# Nanobody substitutions against a gelsolin-like domain

## The site and the starting design

The target is a gelsolin-like domain-containing protein from Protostomia. Its binding site poses a mixed chemical problem: a greasy patch of small, aliphatic and aromatic side chains lies beside acidic residues and strands whose backbone can still hydrogen-bond. A binder has to cover the patch without stranding its own polar groups or ignoring the charges. The binder here is a nanobody. Structures and outcomes alike are computed from predicted interfaces; nothing has been measured.

Target sequence: MNRVDPAFARVDAKRAGFYVWRIENMQVVPIAKEFYGEFFRGDSYIVLSIKDVRGLDSHVHFWLGNDTSQDEAGVAAYKSVELDDLLGGSPVEHREVEGHESRRFLGYFPNGIK

Starting binder sequence: QVQLVESGGGLVQAGGSLRLSCAASGFTSDFSLVHWYRQAPGKEREWVAAILLSGGGTHYADSVKGRFTISRDNAKNTVYLQMNSLKPEDTAVYYCNVVEFPDGSRLRRYWGQGTQVTVSS

Here is the predicted structure of the unmutated complex.
């Protein structure tokens, strides 16, 4: 029996989707869509992109703010593994660092990130 | 490339302590997550604790918080699970699991063969 964090309960692994979570006080918290792209340097975030172009193509990014604690970075890593297990091990995993984000990650936010 | 050697299991009386070791080699990145899992007879494997090697961030299942401590010794490339106040319910085979995070690819997971912990009343 896989344990699934309630924050991931809305994830539909079989459909295209885009999800953002923040690590707050060592807990994974879903972010409302109006706050997508707002990243605080003291926090860590998990972003899941599922696209359905010639089959499902899943990418998990964990974004580490420059001031995030080692404990919060640990939660981001641990919960990214849990999310990967939920998706059957199929996601490509990306480590994103504040100020050095990949083009793929930046492309999710057409108005840029803050 | 990652090789795992577990040790430290055995028979111990309830209330006692054991320290499990997971010696890992072949790491190419300091951004790896080490877990301890356990599996009792007739039950599913359950997660116990995790540590991030790059910074020492630690996490515990509720059933072991306050009794178990996960730690690392980078000089020996070894992760430990200190188990105190052991209960018969802690009886299980304990497994070390390493997850590497290769950037731009799928996670890589490695498992040890397990070490038996038996807690008698």
């Amino acid at each position: 029996m896989n344990r699934v964090d309630p924050a991931f309960a809305r994830v539909d692994a079989k459909r295209a989707g885009f999800y953002v979570w923040r690590i707050e006080n060592m807990q994974v918290v879903p972010i409302a869509k109006e706050f997508y792209g707002e990243f605080f340097r003291g926090d860590s975030y998990i972003v899941l992109s599922i696209k359905d172009v010639r089959g499902l193509d899943s990418h998990v990014h964990f974004w580490l703010g420059n001031d995030t604690s080692q404990d919060e970075a640990g939660v981001a890593a641990y919960k990214s593994v849990e999310l990967d297990d939920l998706l059957g091990g199929s996601p490509v995993e990306h480590r994103e660092v504040e100020g050095h984000e990949s083009r793929r990650f930046l492309g999710y936010f057409p108005n840029g990130i803050k | 490339q990652v090789q795992l050697v577990e040790s430290g299991g055995g028979l111990v009386q309830a209330g006692g302590s054991l320290r499990l070791s997971c010696a890992a080699s072949g790491f190419t990145s300091d951004f790896s997550l080490v877990h301890w899992y356990r599996q009792a007879p007739g039950k599913e494997r359950e997660w116990v604790a995790a540590i991030l090697l790059s910074g020492g961030g630690t996490h515990y299942a509720d059933s072991v918080k306050g009794r178990f401590t996960i730690s690392r010794d980078n000089a020996k490339n070894t992760v430990y699970l200190q188990m105190n106040s052991l209960k018969p319910e802690d009886t299980a085979v304990y497994y070390c699991n390493v997850v590497e995070f290769p950037d731009g690819s799928r996670l890589r997971r490695y498992w040890g063969q397990g070490t038996q912990v038996t807690v008698s009343s």

Residues are numbered sequentially along each chain as shown. On the target, the helical residues Ala73, Gly74, Ala77, Tyr78 and Val81 form much of the patch, with Phe62 and Leu64 on neighbouring strands. Asp84, Asp85 and Glu93 supply negative charge, and Arg95 a positive one.

In the starting design, binder Phe31 and Leu33 (CDR1) and Phe101 (CDR3) cover parts of this patch. The backbones of binder Gly104 and Ser105 pair with that of target Glu93, and binder Arg109 forms salt bridges with target Asp84 and Asp85. Each step below is compared with the working design, the best binder so far.

## Step 1: L33Y/T58K/F101I

In the starting design, Leu33 rests on target Tyr78, Thr58 (CDR2) grazes Asp71, and Phe101 lies against Phe62, Ala77 and Val81.

For the L33Y/T58K/F101I variant, the predicted binding affinity declines, so the starting design stays in place. Tyr33 now hydrogen-bonds to the backbone of Gly74 and touches Gly74 and Ala77, but leaves Tyr78. Ile101 keeps Phe62 and Val81, loses Ala77 and meets Glu93; Lys58 still only grazes Asp71. Losing aromatic surface at 101 may contribute, though the three substitutions are not separated.

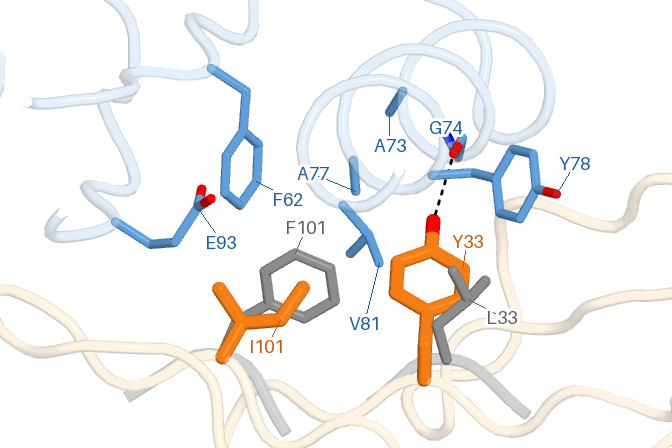
L33Y and F101I in close-up (old side chains gray, new ones orange, target residues blue), with target Phe62, Ala73, Gly74, Ala77, Tyr78, Val81 and Glu93. The close-ups each come from a single predicted structure, whose polar contacts are dashed; the text counts only contacts that most of the models share.

## Step 2: H35W/A50V/H59N

His35 (CDR1) rests on target Tyr78, Ala50 (CDR2) only brushes that residue, and His59 (CDR2) touches Gly74 and Val75.

In comparison to the working design, the binder carrying H35W/A50V/H59N shows a large predicted gain in affinity for the target, and it becomes the new working design. Trp35 covers both Tyr78 and Val81, while Val50 and Asn59 now rest on Tyr78. Elsewhere, Asp103 loses its hydrogen bond to the Arg95 backbone, and Arg109 keeps its salt bridge with Asp85 but not Asp84. The likely benefit is more nonpolar surface over Tyr78 and Val81; the share due to each substitution is unknown.

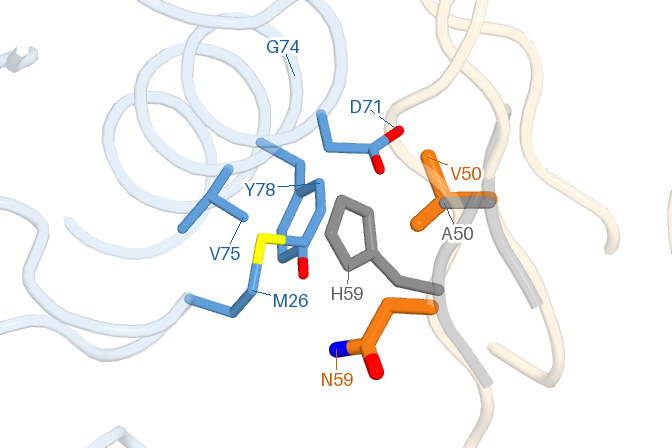
A50V and H59N in close-up, with target Met26, Asp71, Gly74, Val75 and Tyr78.

## Step 3: G57A

Gly57 (CDR2) makes a backbone hydrogen bond to target Asp71.

G57A seems to leave predicted affinity intact, and the working design is kept. Ala57 exchanges the hydrogen bond for contact with Asp71 and Gly74. The added methyl group is small, and the two kinds of contact may roughly offset each other.

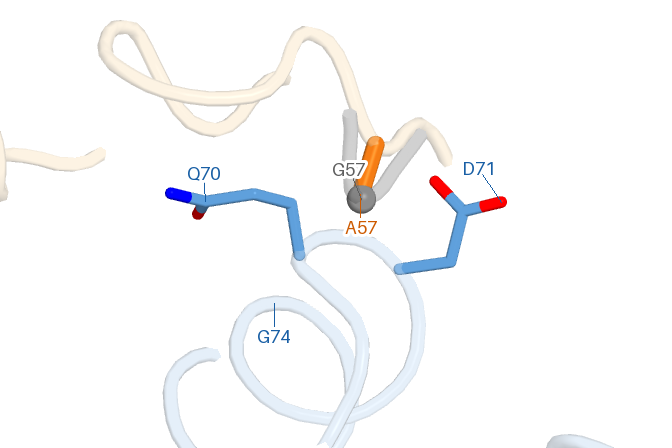
G57A in close-up, with target Gln70, Asp71 and Gly74.

## Step 4: G55Y/N59I/R106Y

Gly55 (CDR2) barely meets target Gln70, and Asn59 rests on Tyr78. Arg106 (CDR3) touches Ser90, and its side chain hydrogen-bonds to that residue's backbone.

For the G55Y/N59I/R106Y variant, the predicted strength of binding shrinks sharply, and the substitutions are dropped. The binder shifts on the target. Tyr55 gains Gln70 and Asp71, Ile59 keeps Tyr78, and Tyr106 moves to Val92 and His94. Meanwhile, Phe31 gives up Phe62 and Ala77 for Ala73. New contacts at the edge may not repay that loss of nonpolar contact, but no single substitution can be blamed.

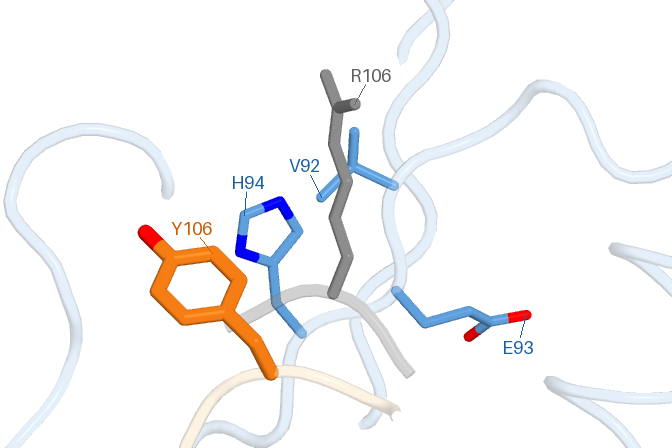
R106Y in close-up, the old binder laid onto the new pose, with target Val92, Glu93 and His94.

## Step 5: F101N/R106N

Phe101 covers target Phe62, Ala77 and Val81, while Arg106 holds its contacts at Ser90.

For the F101N/R106N variant, the predicted binding affinity declines heavily, and the working design stands. The modelled placement is too uncertain for its new contacts to be read. Asparagine is a poor chemical match for the nonpolar surroundings of position 101, and at 106 it removes a positive charge; either change could matter.

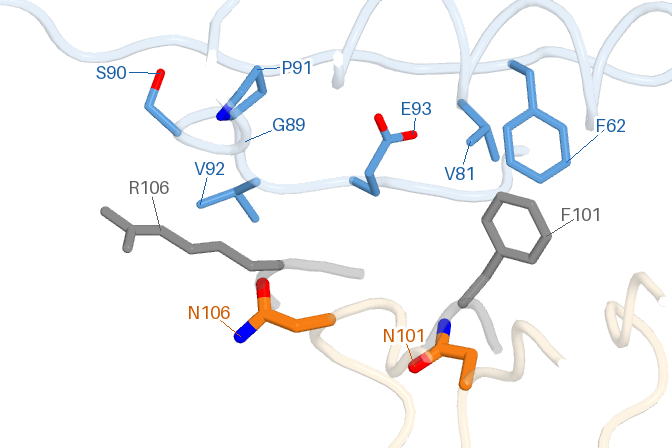
F101N and R106N in close-up, the variant laid onto the earlier design's pose, with target Phe62, Val81, Gly89, Ser90, Pro91, Val92 and Glu93.

## Step 6: F31A/W35V/F101G

Three large aromatic residues are cut down together. Phe31 touches target Phe62, Leu64, Ala77 and Arg95; Trp35 covers Tyr78 and Val81; Phe101 meets Phe62, Ala77 and Val81.

In comparison to the working design, the binder carrying F31A/W35V/F101G shows a large predicted loss of affinity for the target, so it is not carried forward. Ala31 and Val35 make no lasting contact with the target, and Gly101 offers only a backbone hydrogen bond to Arg95. The pose shifts, and a new salt bridge between binder Asp103 and target Arg95 does not rescue it. Lost aromatic surface is the probable cause, shared among the three positions.

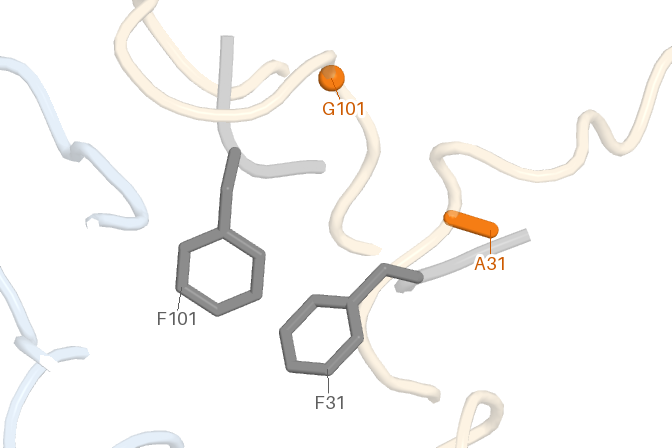
F31A and F101G in close-up, the old binder laid onto the new pose, with no target residue close enough to be drawn.

## Step 7: V50A/R106P

Val50 rests on target Tyr78, and Arg106 both touches Ser90 and hydrogen-bonds to its backbone.

V50A/R106P seems to diminish predicted affinity greatly, leaving the working design unchanged. The model does not settle on a trustworthy arrangement, so the new contacts cannot be described. Alanine has less nonpolar surface than valine, and proline lacks arginine's charge; the two effects remain tangled.

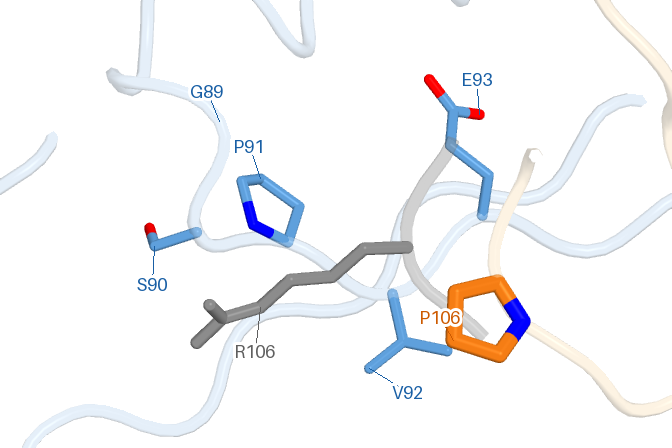
R106P in close-up, with target Gly89, Ser90, Pro91, Val92 and Glu93.

## Step 8: V50A/G55S

Val50 again starts against target Tyr78, and Gly55 lies at the fringe of Gln70.

For the V50A/G55S variant, the predicted strength of binding shrinks sharply, and neither substitution is kept. Ala50 loses steady contact with the target. Ser55 gains contact with Gln70 and a backbone hydrogen bond to it, and Leu52 picks up Ala73 and Ala77, yet Phe31 leaves Ala77. The smaller side chain at 50 is a reasonable suspect, although this pair alone does not prove it.

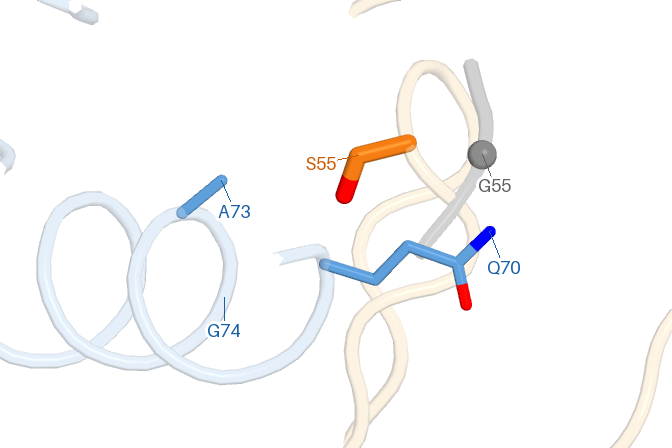
G55S in close-up, the old binder laid onto the new pose, with target Gln70, Ala73 and Gly74.

## Step 9: F101Y/L107F

Phe101 lies on target Phe62, Ala77 and Val81. Leu107 (CDR3) touches Val81, Asp84 and Glu93.

For the F101Y/L107F variant, the predicted binding affinity declines by a wide margin, and the working design is retained. No dependable pose emerges from which to read contacts. Tyr101 adds a polar hydroxyl in a nonpolar setting and Phe107 adds bulk, so either could disturb the fit.

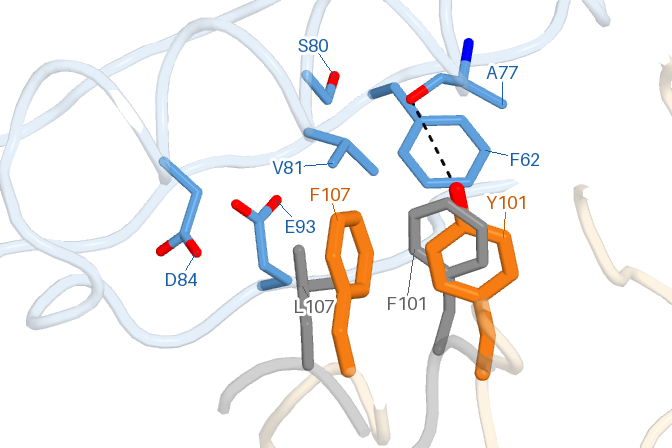
F101Y and L107F in close-up, with target Phe62, Ala77, Ser80, Val81, Asp84 and Glu93.

## Step 10: D103V/L107A

Asp103 (CDR3) has no steady contact with the target in the working design, while Leu107 touches Val81, Asp84 and Glu93.

In comparison to the working design, the binder carrying D103V/L107A shows a plain predicted gain in affinity for the target, and both substitutions are carried forward. Val103 just reaches Arg95. Ala107 keeps contact with Glu93 and pairs with it backbone to backbone. Phe31 gains Ala73 and Tyr37 hydrogen-bonds to Asp85, while Trp47 loses its hydrogen bond to Asn2. A smaller side chain at 107 may suit this partly acidic spot better, but the pair is not separated.

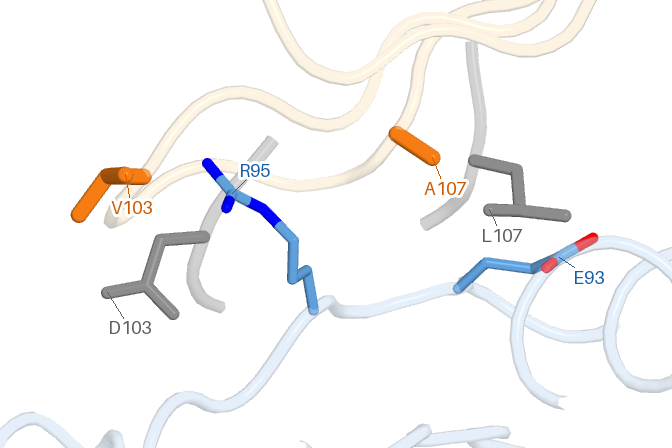
D103V and L107A in close-up, the old binder laid onto the new pose, with target Glu93 and Arg95.

## Step 11: S54L/G56L/R109S

Ser54 (CDR2) hydrogen-bonds to target Gln70, Gly56 grazes Asp71, and Arg109 forms a salt bridge with Asp85.

S54L/G56L/R109S seems to diminish predicted affinity greatly, so the working design stays. Leu54 merely skims Gln70, and Leu56 and Ser109 have no steady contact. A new hydrogen bond between Asn59 and Tyr78 does not compensate. The variant gives up both a polar link and a charge pair, which plausibly explains the drop without ranking the three changes.

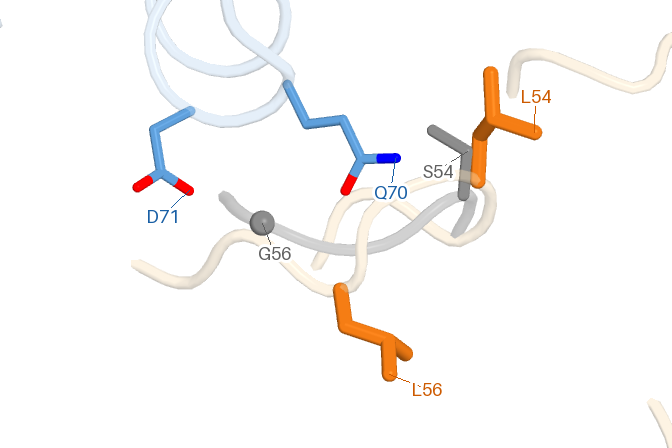
S54L and G56L in close-up, with target Gln70 and Asp71.

## Step 12: G55S

Gly55 returns alone, still only skimming target Gln70.

For the G55S variant, the predicted strength of binding persists, and glycine is kept. Ser55 rests on Gln70, but neighbouring Ser54 loses its hydrogen bond to the same residue. One contact seems to replace another. This near-neutral result, though on a later background, makes V50A the likelier source of the loss in step 8.

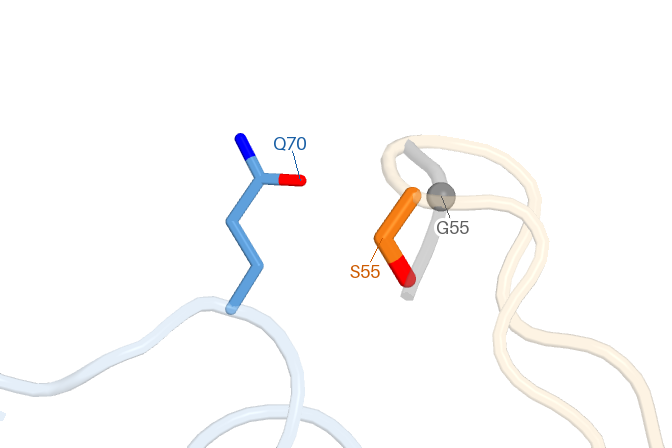
G55S in close-up, with target Gln70.

## Step 13: G55E

The same glycine, with its slight contact at target Gln70, is now replaced by a longer, negatively charged residue.

For the G55E variant, the predicted binding affinity holds steady, and the working design does not change. Glu55 rests on Gln70, Asn59 gains a hydrogen bond to Tyr78, and Ser54 again loses its link to Gln70. As with serine, the gains and the loss appear to balance.

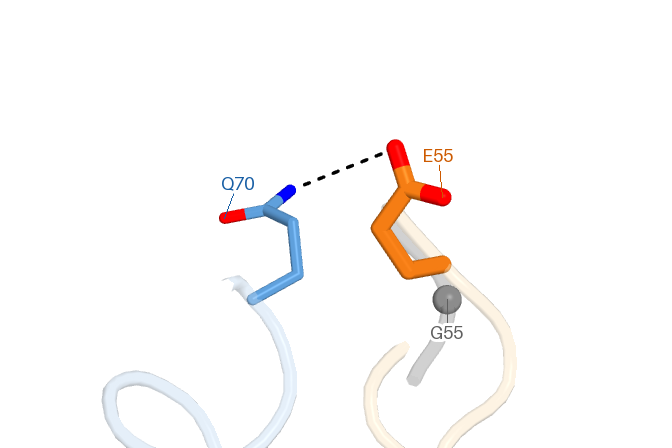
G55E in close-up, with target Gln70.

## Step 14: T58R/R106K

Thr58 now grazes target Tyr78, and Arg106 lies against Val92.

In comparison to the working design, the binder carrying T58R/R106K shows no clear predicted change in affinity for the target, and it is not adopted. Arg58 still only grazes Tyr78, and Lys106 keeps Val92. Lysine preserves arginine's positive charge and much of its length, which may be why the swap is tolerated.

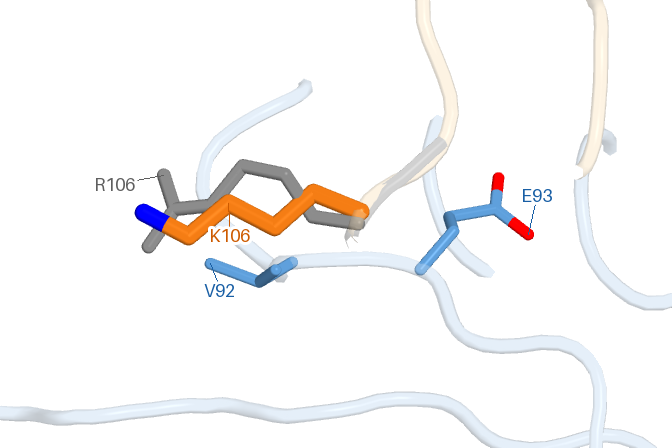
R106K in close-up, with target Val92 and Glu93.

## Step 15: L33H/L52I/A107L

Leu33 touches target Ala77 and Tyr78, Leu52 (CDR2) rests on Gly74, and Ala107 both contacts and backbone-pairs with Glu93.

L33H/L52I/A107L seems to diminish predicted affinity greatly, and all three substitutions are set aside. The predicted pose is too unsure to show what replaces the old contacts. Histidine is more polar than leucine beside Ala77 and Tyr78, one possible reason among three changes.

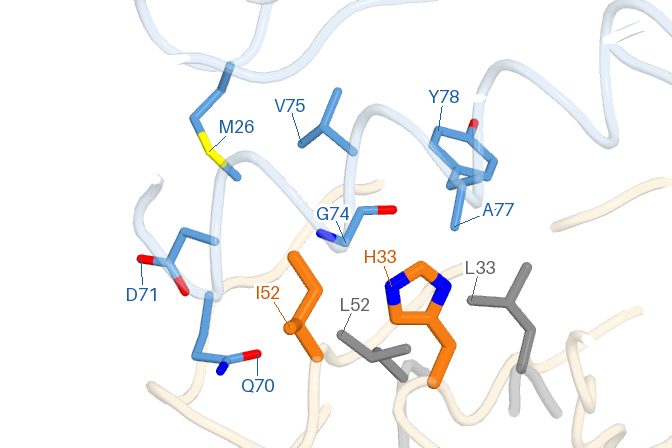
L33H and L52I in close-up, with target Met26, Gln70, Asp71, Gly74, Val75, Ala77 and Tyr78.

## Step 16: L33F

Leu33, against target Ala77 and Tyr78, is now changed by itself.

For the L33F variant, the predicted strength of binding shrinks sharply, and leucine remains. Phe33 keeps both contacts and adds Gly74, so the loss is not local. Phe31 leaves Leu64, Val50 leaves Tyr78, and Ser54 loses its hydrogen bond to Gln70. The larger ring probably crowds its neighbours out of position.

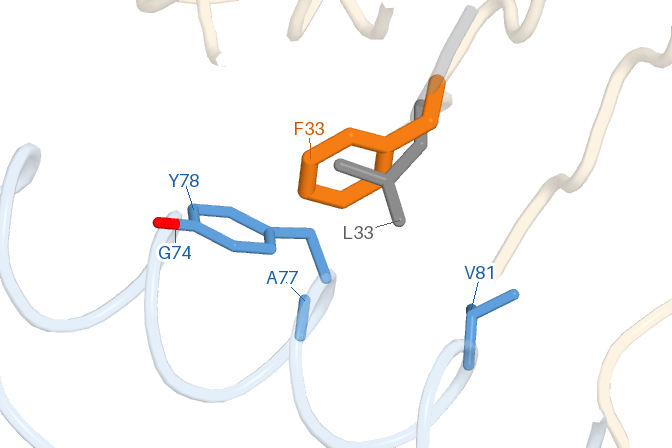
L33F in close-up, with target Gly74, Ala77, Tyr78 and Val81.

## Step 17: W35S

Trp35 covers target Tyr78 and Val81, and this substitution tests it alone.

For the W35S variant, the predicted binding affinity declines, and tryptophan stays. Ser35 has no steady contact with the target. Asn59 gains a hydrogen bond to Tyr78 and Arg109 a salt bridge with Asp84, but these do not make up the difference. A small polar side chain cannot replace the broad aromatic surface.

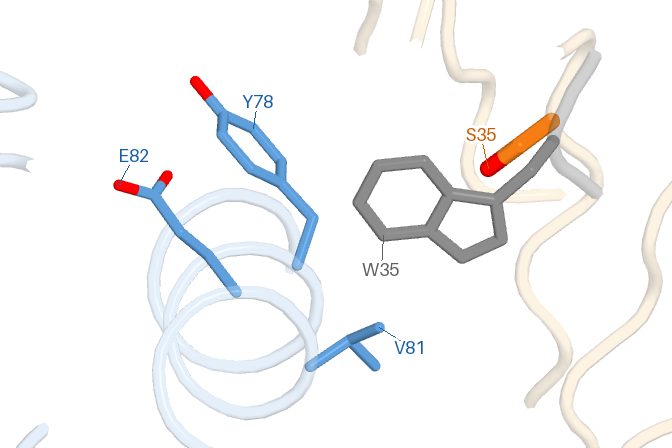
W35S in close-up, with target Tyr78, Val81 and Glu82.

## Step 18: N59H

Asn59 rests on target Tyr78. The substitution restores the histidine of the starting design, now among different neighbours.

In comparison to the working design, the binder carrying N59H shows a plain predicted gain in affinity for the target, and histidine is carried forward. His59 stays on Tyr78. Trp47 also reaches Tyr78 and hydrogen-bonds to Glu82, and Phe101 regains Val81. Histidine's aromatic ring may suit Tyr78 better than asparagine's amide.

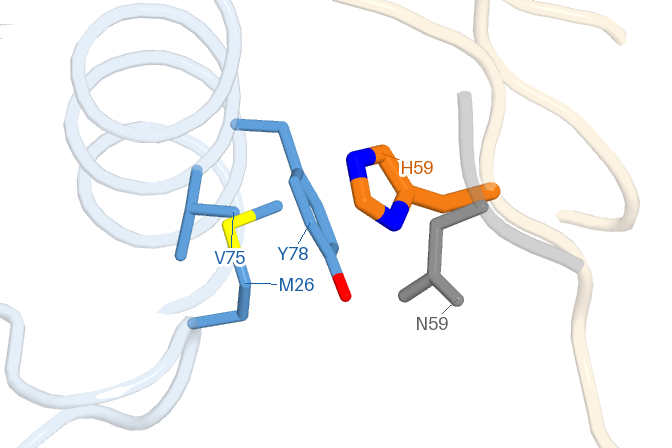
N59H in close-up, with target Met26, Val75 and Tyr78.

## Step 19: W35H/V99H

Trp35 lies on target Tyr78 and Val81, and Val99 (CDR3) touches Val81.

W35H/V99H seems to diminish predicted affinity, and the working design holds. His35 keeps Val81 but loses Tyr78; His99 keeps Val81. Phe31 leaves Ala73, Phe101 leaves Val81, and Trp47 loses its hydrogen bond to Glu82. Replacing nonpolar surface with two more polar rings is a likely cause, though their shares are unresolved.

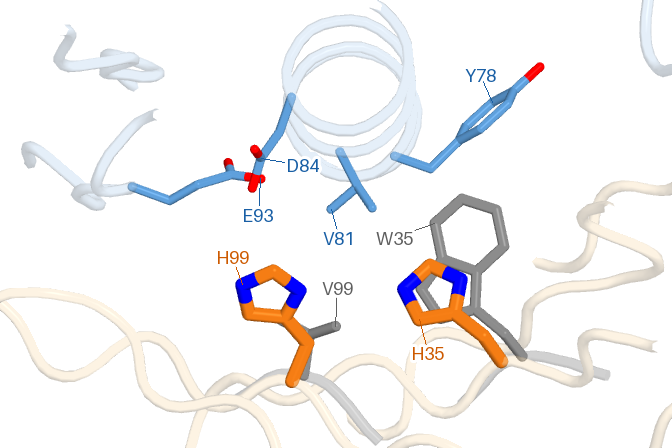
W35H and V99H in close-up, with target Tyr78, Val81, Asp84 and Glu93.

## The final design

The best design overall is the one reached with N59H. It differs from the starting binder by H35W, A50V, D103V and L107A, since position 59 is histidine again. Its predicted affinity is far better than that of the starting design, and its modelled interface is confident.

Final binder sequence: QVQLVESGGGLVQAGGSLRLSCAASGFTSDFSLVWWYRQAPGKEREWVAVILLSGGGTHYADSVKGRFTISRDNAKNTVYLQMNSLKPEDTAVYYCNVVEFPVGSRARRYWGQGTQVTVSS

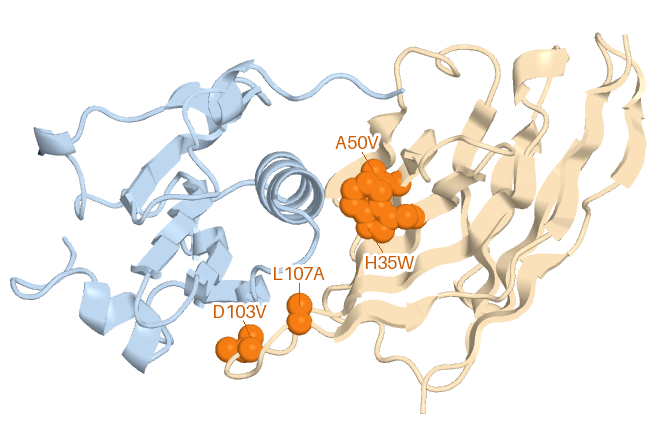
The whole final complex, with the target in pale blue, the binder in pale orange, and side chains that differ from the start as orange spheres.

## What this target wants from a binder

The predictions favor a nonpolar, largely aromatic core over target Phe62, Ala77, Tyr78 and Val81. Position 35 favors tryptophan: serine alone costs predicted affinity, and valine and histidine appear only in weaker combinations. Position 33 favors leucine, because phenylalanine alone is much worse despite touching more of the target locally. Valine at 50 is supported by two losses with alanine, both in combinations. Phenylalanine at 31 and 101 looks valuable, but neither position is tested alone.

Around that core, chemistry should match each neighbour. Histidine at 59 beats asparagine beside Tyr78 in the later design. Position 106 seems to want a long, positively charged side chain, since lysine is tolerated, while tyrosine, asparagine and proline occur only in much weaker combinations. Arginine at 109 pairs sensibly with Asp85, and serine at 54 with Gln70, though their losses are tested only together. Valine at 103 and alanine at 107 are favored as a pair.

Positions 55 and 57 are more forgiving: serine or glutamate at 55 and alanine at 57 change little. What to avoid is polar or shrunken side chains in the core, added bulk at 33, and judging a substitution by its own new contacts while its neighbours lose theirs.